Substitutions in a Minibinder Against RraB

The target was RraB, an inhibitor of ribonuclease E, from an unclassified Gilliamella; the sequence used may be one domain of the protein. Its site was an acid-rich surface formed by a helix, several strands and nearby loops.

Target sequence: MKDQIQLAQQDTLAIIQELLEDGSDPHAMYIIEYHISSQNFDQLEKVAVEAYKLGYEATDPDEDVDDEGNVVIGFDIIAESPLNAESINNQIAQVITLANQFGVNYDGWGTYFEDGSDDDAEDVETLH

Starting minibinder, 76 residues: MSLTVEEVYELLKEEFERLIDKFAEAPSFYEVYKLGRRIEKSAVSRVKSREEKEEVRPIVRKFYRKALRAWRRYRR

The two are predicted to dock like this:
Amino acid sequence: MKDQIQLAQQDTLAIIQELLEDGSDPHAMYIIEYHISSQNFDQLEKVAVEAYKLGYEATDPDEDVDDEGNVVIGFDIIAESPLNAESINNQIAQVITLANQFGVNYDGWGTYFEDGSDDDAEDVETLH
Amino acid sequence: MSLTVEEVYELLKEEFERLIDKFAEAPSFYEVYKLGRRIEKSAVSRVKSREEKEEVRPIVRKFYRKALRAWRRYRR
Repeated sequence: MKDQIQLAQQDTLAIIQELLEDGSDPHAMYIIEYHISSQNFDQLEKVAVEAYKLGYEATDPDEDVDDEGNVVIGFDIIAESPLNAESINNQIAQVITLANQFGVNYDGWGTYFEDGSDDDAEDVETLH
Repeated sequence: MSLTVEEVYELLKEEFERLIDKFAEAPSFYEVYKLGRRIEKSAVSRVKSREEKEEVRPIVRKFYRKALRAWRRYRR
């Protein structure tokens, strides 16, 4: 649905600006996690196959129980992207389209890297 | 002063339960993201070693994914 994609894309620039203000390198590539869920494991498997064809990776699925006691299965579609709204929004659109194609839920996204409140601290402690 | 990973897990479980309505009622994805990021920073800061921090991050992500699913259900 086009409205779903537009709603998912509207916040990307603000999130990027906060990441940059926290010290993220605007020229680096970041790991982006797109969070997917369903009660139907077979449909998630199909999503994972199609995601691989598009050049993404997928994590192993995990099981959880929602507030109603129903099993929910989730996994992440893993992408790399610069902190660029056009790039991330293109990935959001692809992932939402794929999720809708197989009747699974798109839940949102986050960065795989912790912002690292001190990510340039590759001193002796970091080398362990 | 610092906590174990298991103690952080229990704190996150309680914090998530306490804040579930705030996540679900968030006006936008941006607000869910910001609240989740704040909780992540707090949780990571409570353990000492880099190894422990790396063990805490996926735990926080699991709760964050649950918060996102609550937000989606509330909005339908």

Binder helix 2 lay against the target helix around I15, while helix 3 crossed the target strands around H35. All structures and binding effects described here, however plausible, were computed rather than measured. Each trial modified the working design, the best so far, and was compared with it.

Trial 1. L68→N and R72→Q changed helix 3, where the leucine had rested on target H35, D107 and G108, and the arginine had bonded to target N105 and D107. The variant ranked far lower and could not be placed reliably on the target. Losing nonpolar packing, a salt bridge or both may have been responsible.

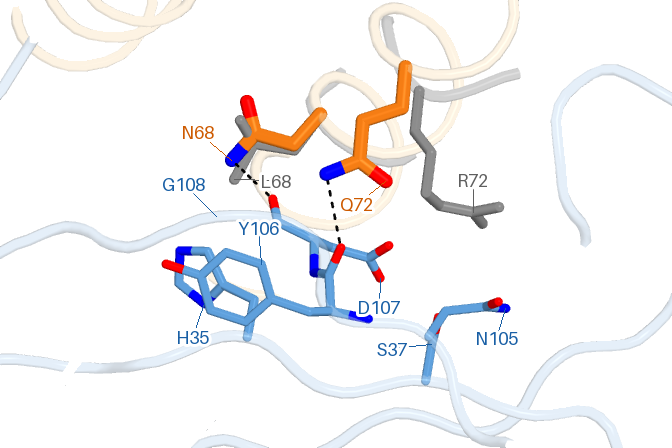
L68→N and R72→Q, with old side chains in gray, new ones in orange, and target residues including H35, N105 and D107 in blue. Dashes in these pictures mark polar contacts in a single prediction; only those that persist from model to model count as bonds in the text.

Trial 2. L68→W enlarged the same leucine, while R73→V removed a salt bridge to target D67. The predicted effect was strongly negative. Again no dependable binding arrangement emerged. Tryptophan may have been too bulky against the strands, but the lost charge could also have mattered.

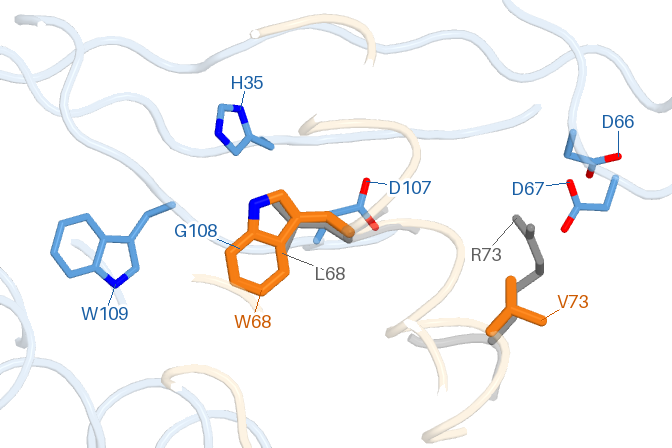
L68→W and R73→V, overlaid on the earlier pose, near target H35, D67 and D107.

Trial 3. R57→K exchanged positive side chains in helix 3, at a salt bridge to target E114. The ranking was essentially unchanged, so the starting sequence remained the working design. Lysine kept the bridge, which probably explained the tie.

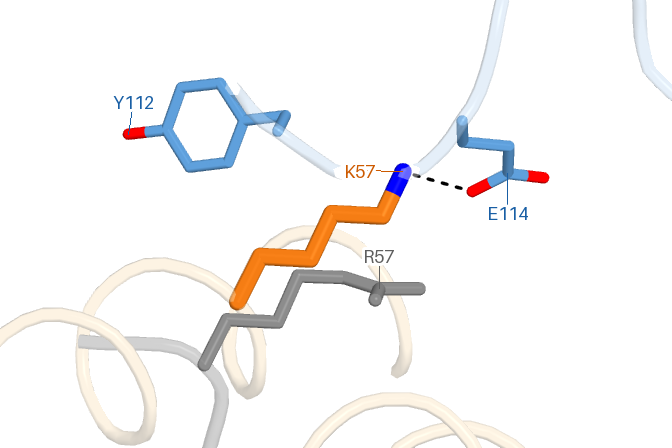
R57→K beside target Y112 and E114.

Trial 4. R37→Y replaced a helix 2 arginine that touched target L19 and paired with target D22, and R73→T replaced the partner of target D67. This variant ranked higher and became the working design. The tyrosine lay against target L19 and D22 and hydrogen-bonded to the latter, while the threonine made no lasting contact. Binder F29 also gained contact with target D11. An aromatic ring with a polar tip plausibly suited this mixed patch, though neither substitution was tested alone.

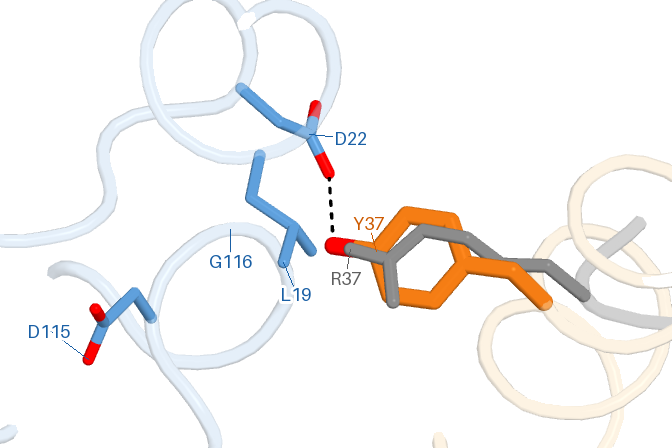
R37→Y beside target L19 and D22.

Trial 5. Y64→R altered a helix 3 tyrosine that leaned on target H35 and hydrogen-bonded to the backbone of target W109. The substitution was predicted to stabilize the complex and was kept. Arginine formed a salt bridge with target E33, packed against target H35 and G110, and hydrogen-bonded to target H35 and the T111 backbone. Its charge and multiple hydrogen-bond donors likely matched this polar spot better.

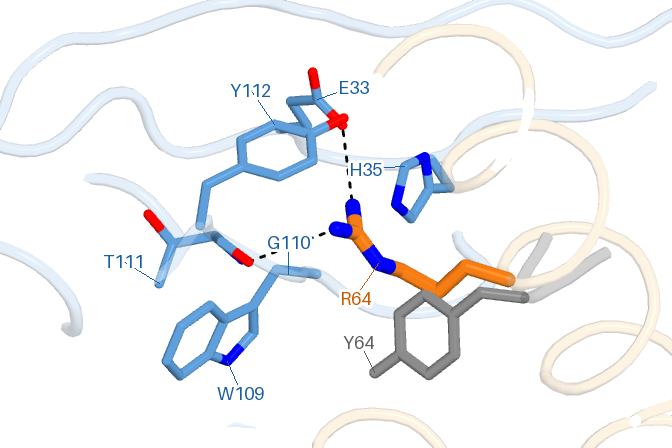
Y64→R among target E33, H35, G110 and T111.

Trial 6. A70→P changed a helix 3 alanine that only grazed target D67. The design ranked far lower. Proline was equally peripheral, but binder R64 lost its hydrogen bond to target H35, and binder L68 its packing there. Lacking a backbone amide hydrogen, proline probably distorted the helix that positioned them.

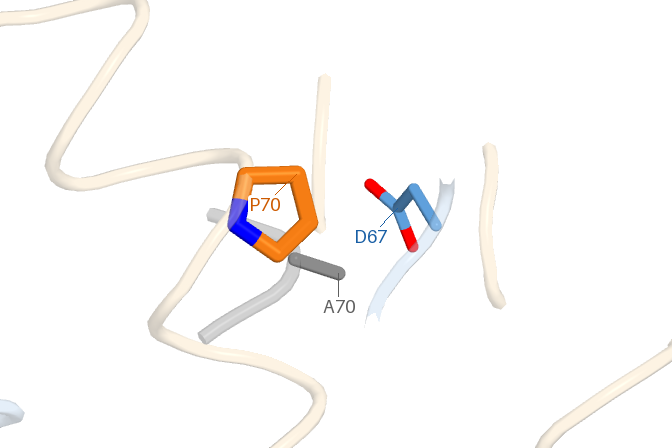
A70→P near target D67.

Trial 7. K34→H replaced a helix 2 lysine lying against target E18, and R57→M an arginine that contacted target Y112 and paired with target E114. Together they were predicted to destabilize the complex greatly. Histidine added a hydrogen bond to target E18; methionine still touched target Y112 but lacked the earlier backbone hydrogen bond and salt bridge. Removing two positive charges opposite an acidic surface may have outweighed the gain.

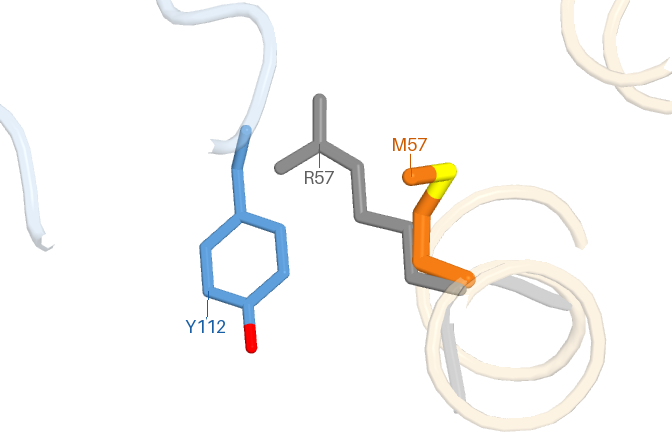
R57→M near target Y112, with the old binder overlaid on the new pose.

Trial 8. Y33→F removed the hydroxyl from a helix 2 ring seated on target I15 and W109. The predicted effect was positive, and the substitution joined the working design. Phenylalanine kept both contacts and also reached target L19, suggesting that this hydrophobic patch preferred a wholly nonpolar ring.

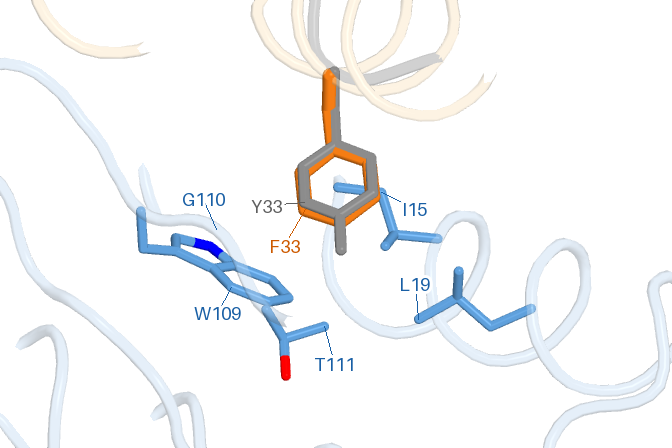
Y33→F against target I15, L19 and W109.

Trial 9. Y30→E and L35→R both fell in helix 2. The tyrosine had covered target D11, A14 and I15 and hydrogen-bonded to target E18; the leucine had no regular target partner. The ranking hardly moved, and neither was kept. Glutamate sat near the like charge of target D11, and arginine stayed off the interface. These poorer-looking contacts did not explain the neutral result.

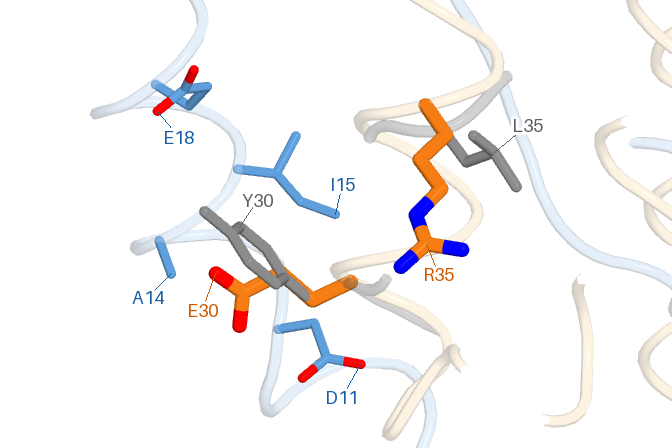
Y30→E and L35→R, with target D11, A14, I15 and E18.

Trial 10. S2→L changed a loop residue outside the interface, and R57→K revisited the arginine engaging target Y112 and E114. The pair ranked higher, and both were carried forward. Leucine found no target partner, and lysine retained only packing against target Y112. The contacts offered no reason for the gain, and because R57→K had been neutral in a different background, neither substitution could be credited alone.

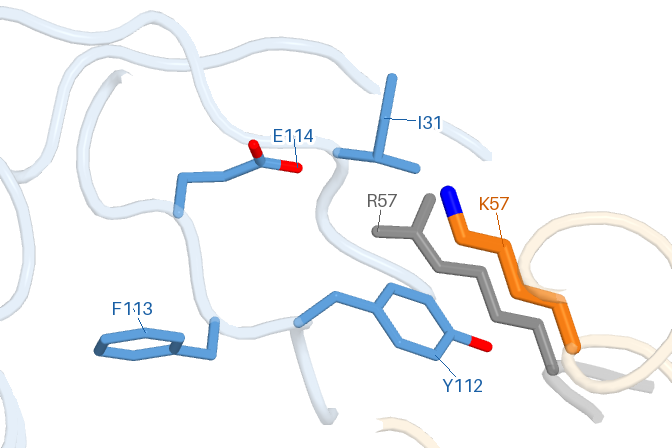
R57→K near target Y112, F113 and E114.

Trial 11. R50→I replaced a helix 3 arginine with no persistent target contact. Its predicted effect was negative. Isoleucine made no such contact either, so the cause was unclear, although long-range attraction to the acidic target may have weakened.

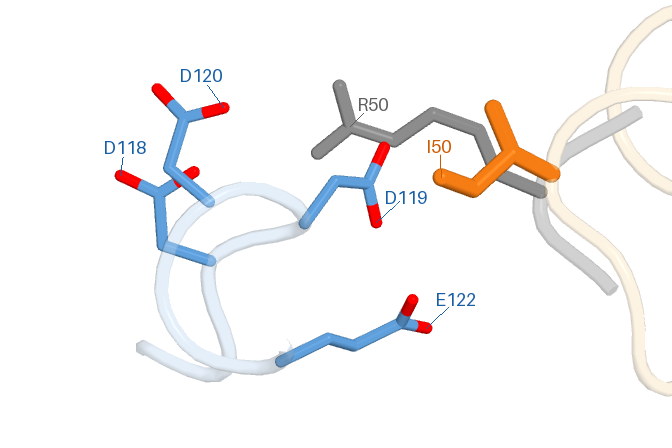
R50→I, with target D118, D119, D120 and E122.

Trial 12. F33→V shrank the side chain on target I15, L19 and W109, while K66→N removed a helix 3 salt bridge to target D64. The variant ranked far below the working design. Valine reached only target I15, and asparagine merely brushed target D64 and V65. Other binder residues took over pairing with target D64, so an underfilled hydrophobic patch was plausible, though the two effects could not be separated.

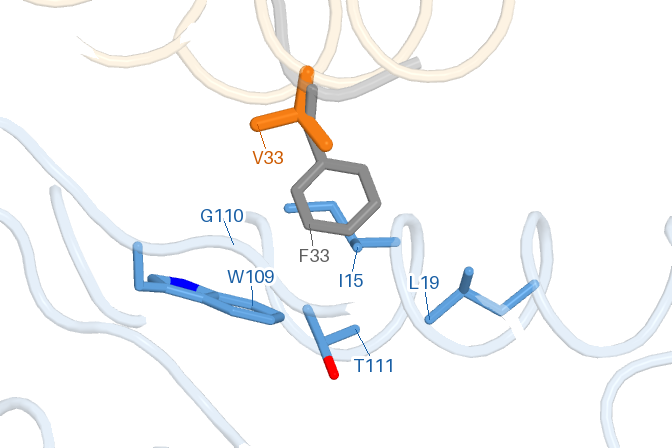
F33→V beside target I15, L19 and W109.

Trial 13. R65→L changed a helix 3 arginine that lay on target H35 and G74 and bridged target D62 and D76. A large destabilization was predicted. Leucine kept only the contact with target H35, and binder K41 and R61 lost salt bridges too. A nonpolar side chain seemed a poor partner for these clustered carboxylates.

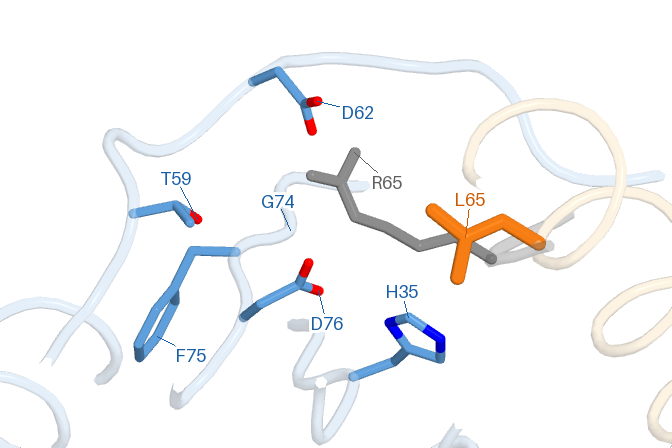
R65→L among target H35, D62, G74 and D76.

Trial 14. R61→Q, one helical turn away, replaced an arginine that paired with target E33 and D76 and touched target H35 and T59. It ranked much lower. Glutamine contacted only target E33, with a hydrogen bond in place of the salt bridge. Shorter and neutral, it apparently could not serve both acids.

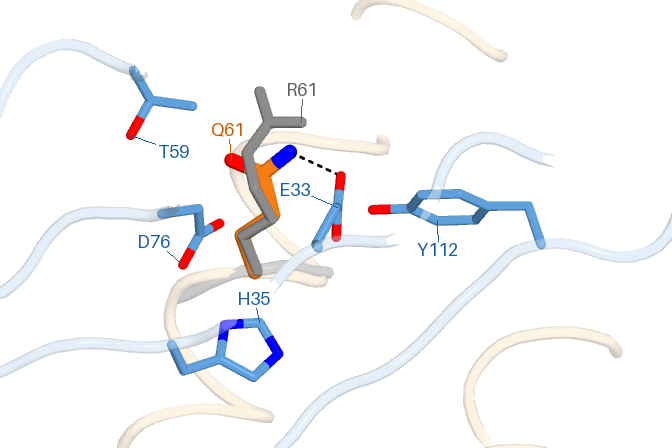
R61→Q among target E33, H35, T59 and D76.

Trial 15. F33→Y restored the hydroxyl on the ring contacting target I15, L19 and W109, and K57→F replaced the lysine resting on target Y112. The predicted effect was sharply negative. Tyrosine gained a hydrogen bond to the target T111 backbone but lost target L19, while phenylalanine stayed against target Y112. The result agreed with trial 8, though the lost positive charge may have contributed.

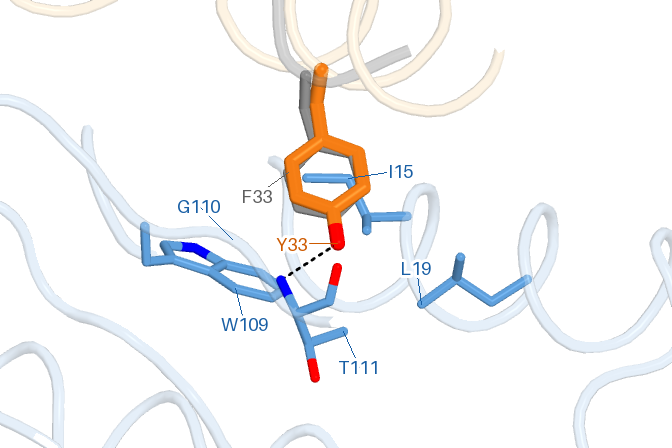
F33→Y near target I15, L19, W109 and T111.

Trial 16. K62→D reversed the charge of a helix 3 lysine paired with the target's identically numbered D62. This ranked lower. The new aspartate faced that acid, and binder R61 lost its bridge to target D76, making repulsion the likely cause.

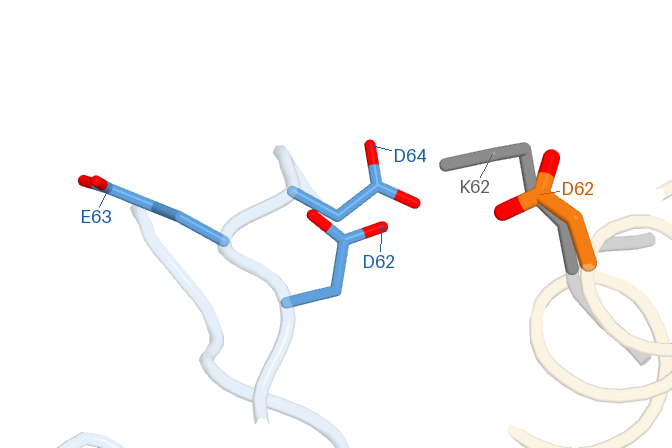
Binder K62→D opposite target D62, E63 and D64.

The best design was the one from trial 10, which ranked far higher than the start. It carried S2→L, Y33→F, R37→Y, R57→K, Y64→R and R73→T, and its interface was modelled with confidence.

Final sequence: MLLTVEEVYELLKEEFERLIDKFAEAPSFYEVFKLGYRIEKSAVSRVKSREEKEEVKPIVRKFRRKALRAWRTYRR

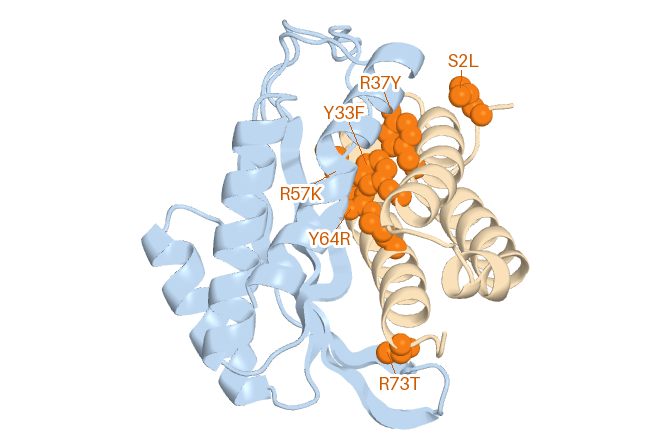
The final complex, with the target pale blue, the binder pale orange, and side chains that differ from the start as orange spheres.

On binder helix 2, the predictions favored aromatic side chains at positions 29, 30, 33 and 37, covering the patch around target I15, L19 and W109. The evidence was clearest at position 33, where phenylalanine outranked tyrosine; position 30 appeared more tolerant. Binder K34 and K41 met the bordering target acids E18 and D22.

On helix 3, they favored long, positive side chains, above all arginines at 61, 64 and 65 facing target E33, D62 and D76. Binder K62, K66, R69 and R72 supplied further salt bridges, leucine at 68 fitted against the strands, and position 57 accepted lysine or arginine. The predictions argued against proline within this helix, an acid at 62 and, in paired substitutions, a small residue at 33 or a polar or oversized one at 68. Removing positive charge usually ranked lower, although the arginines at 37 and 73 proved replaceable.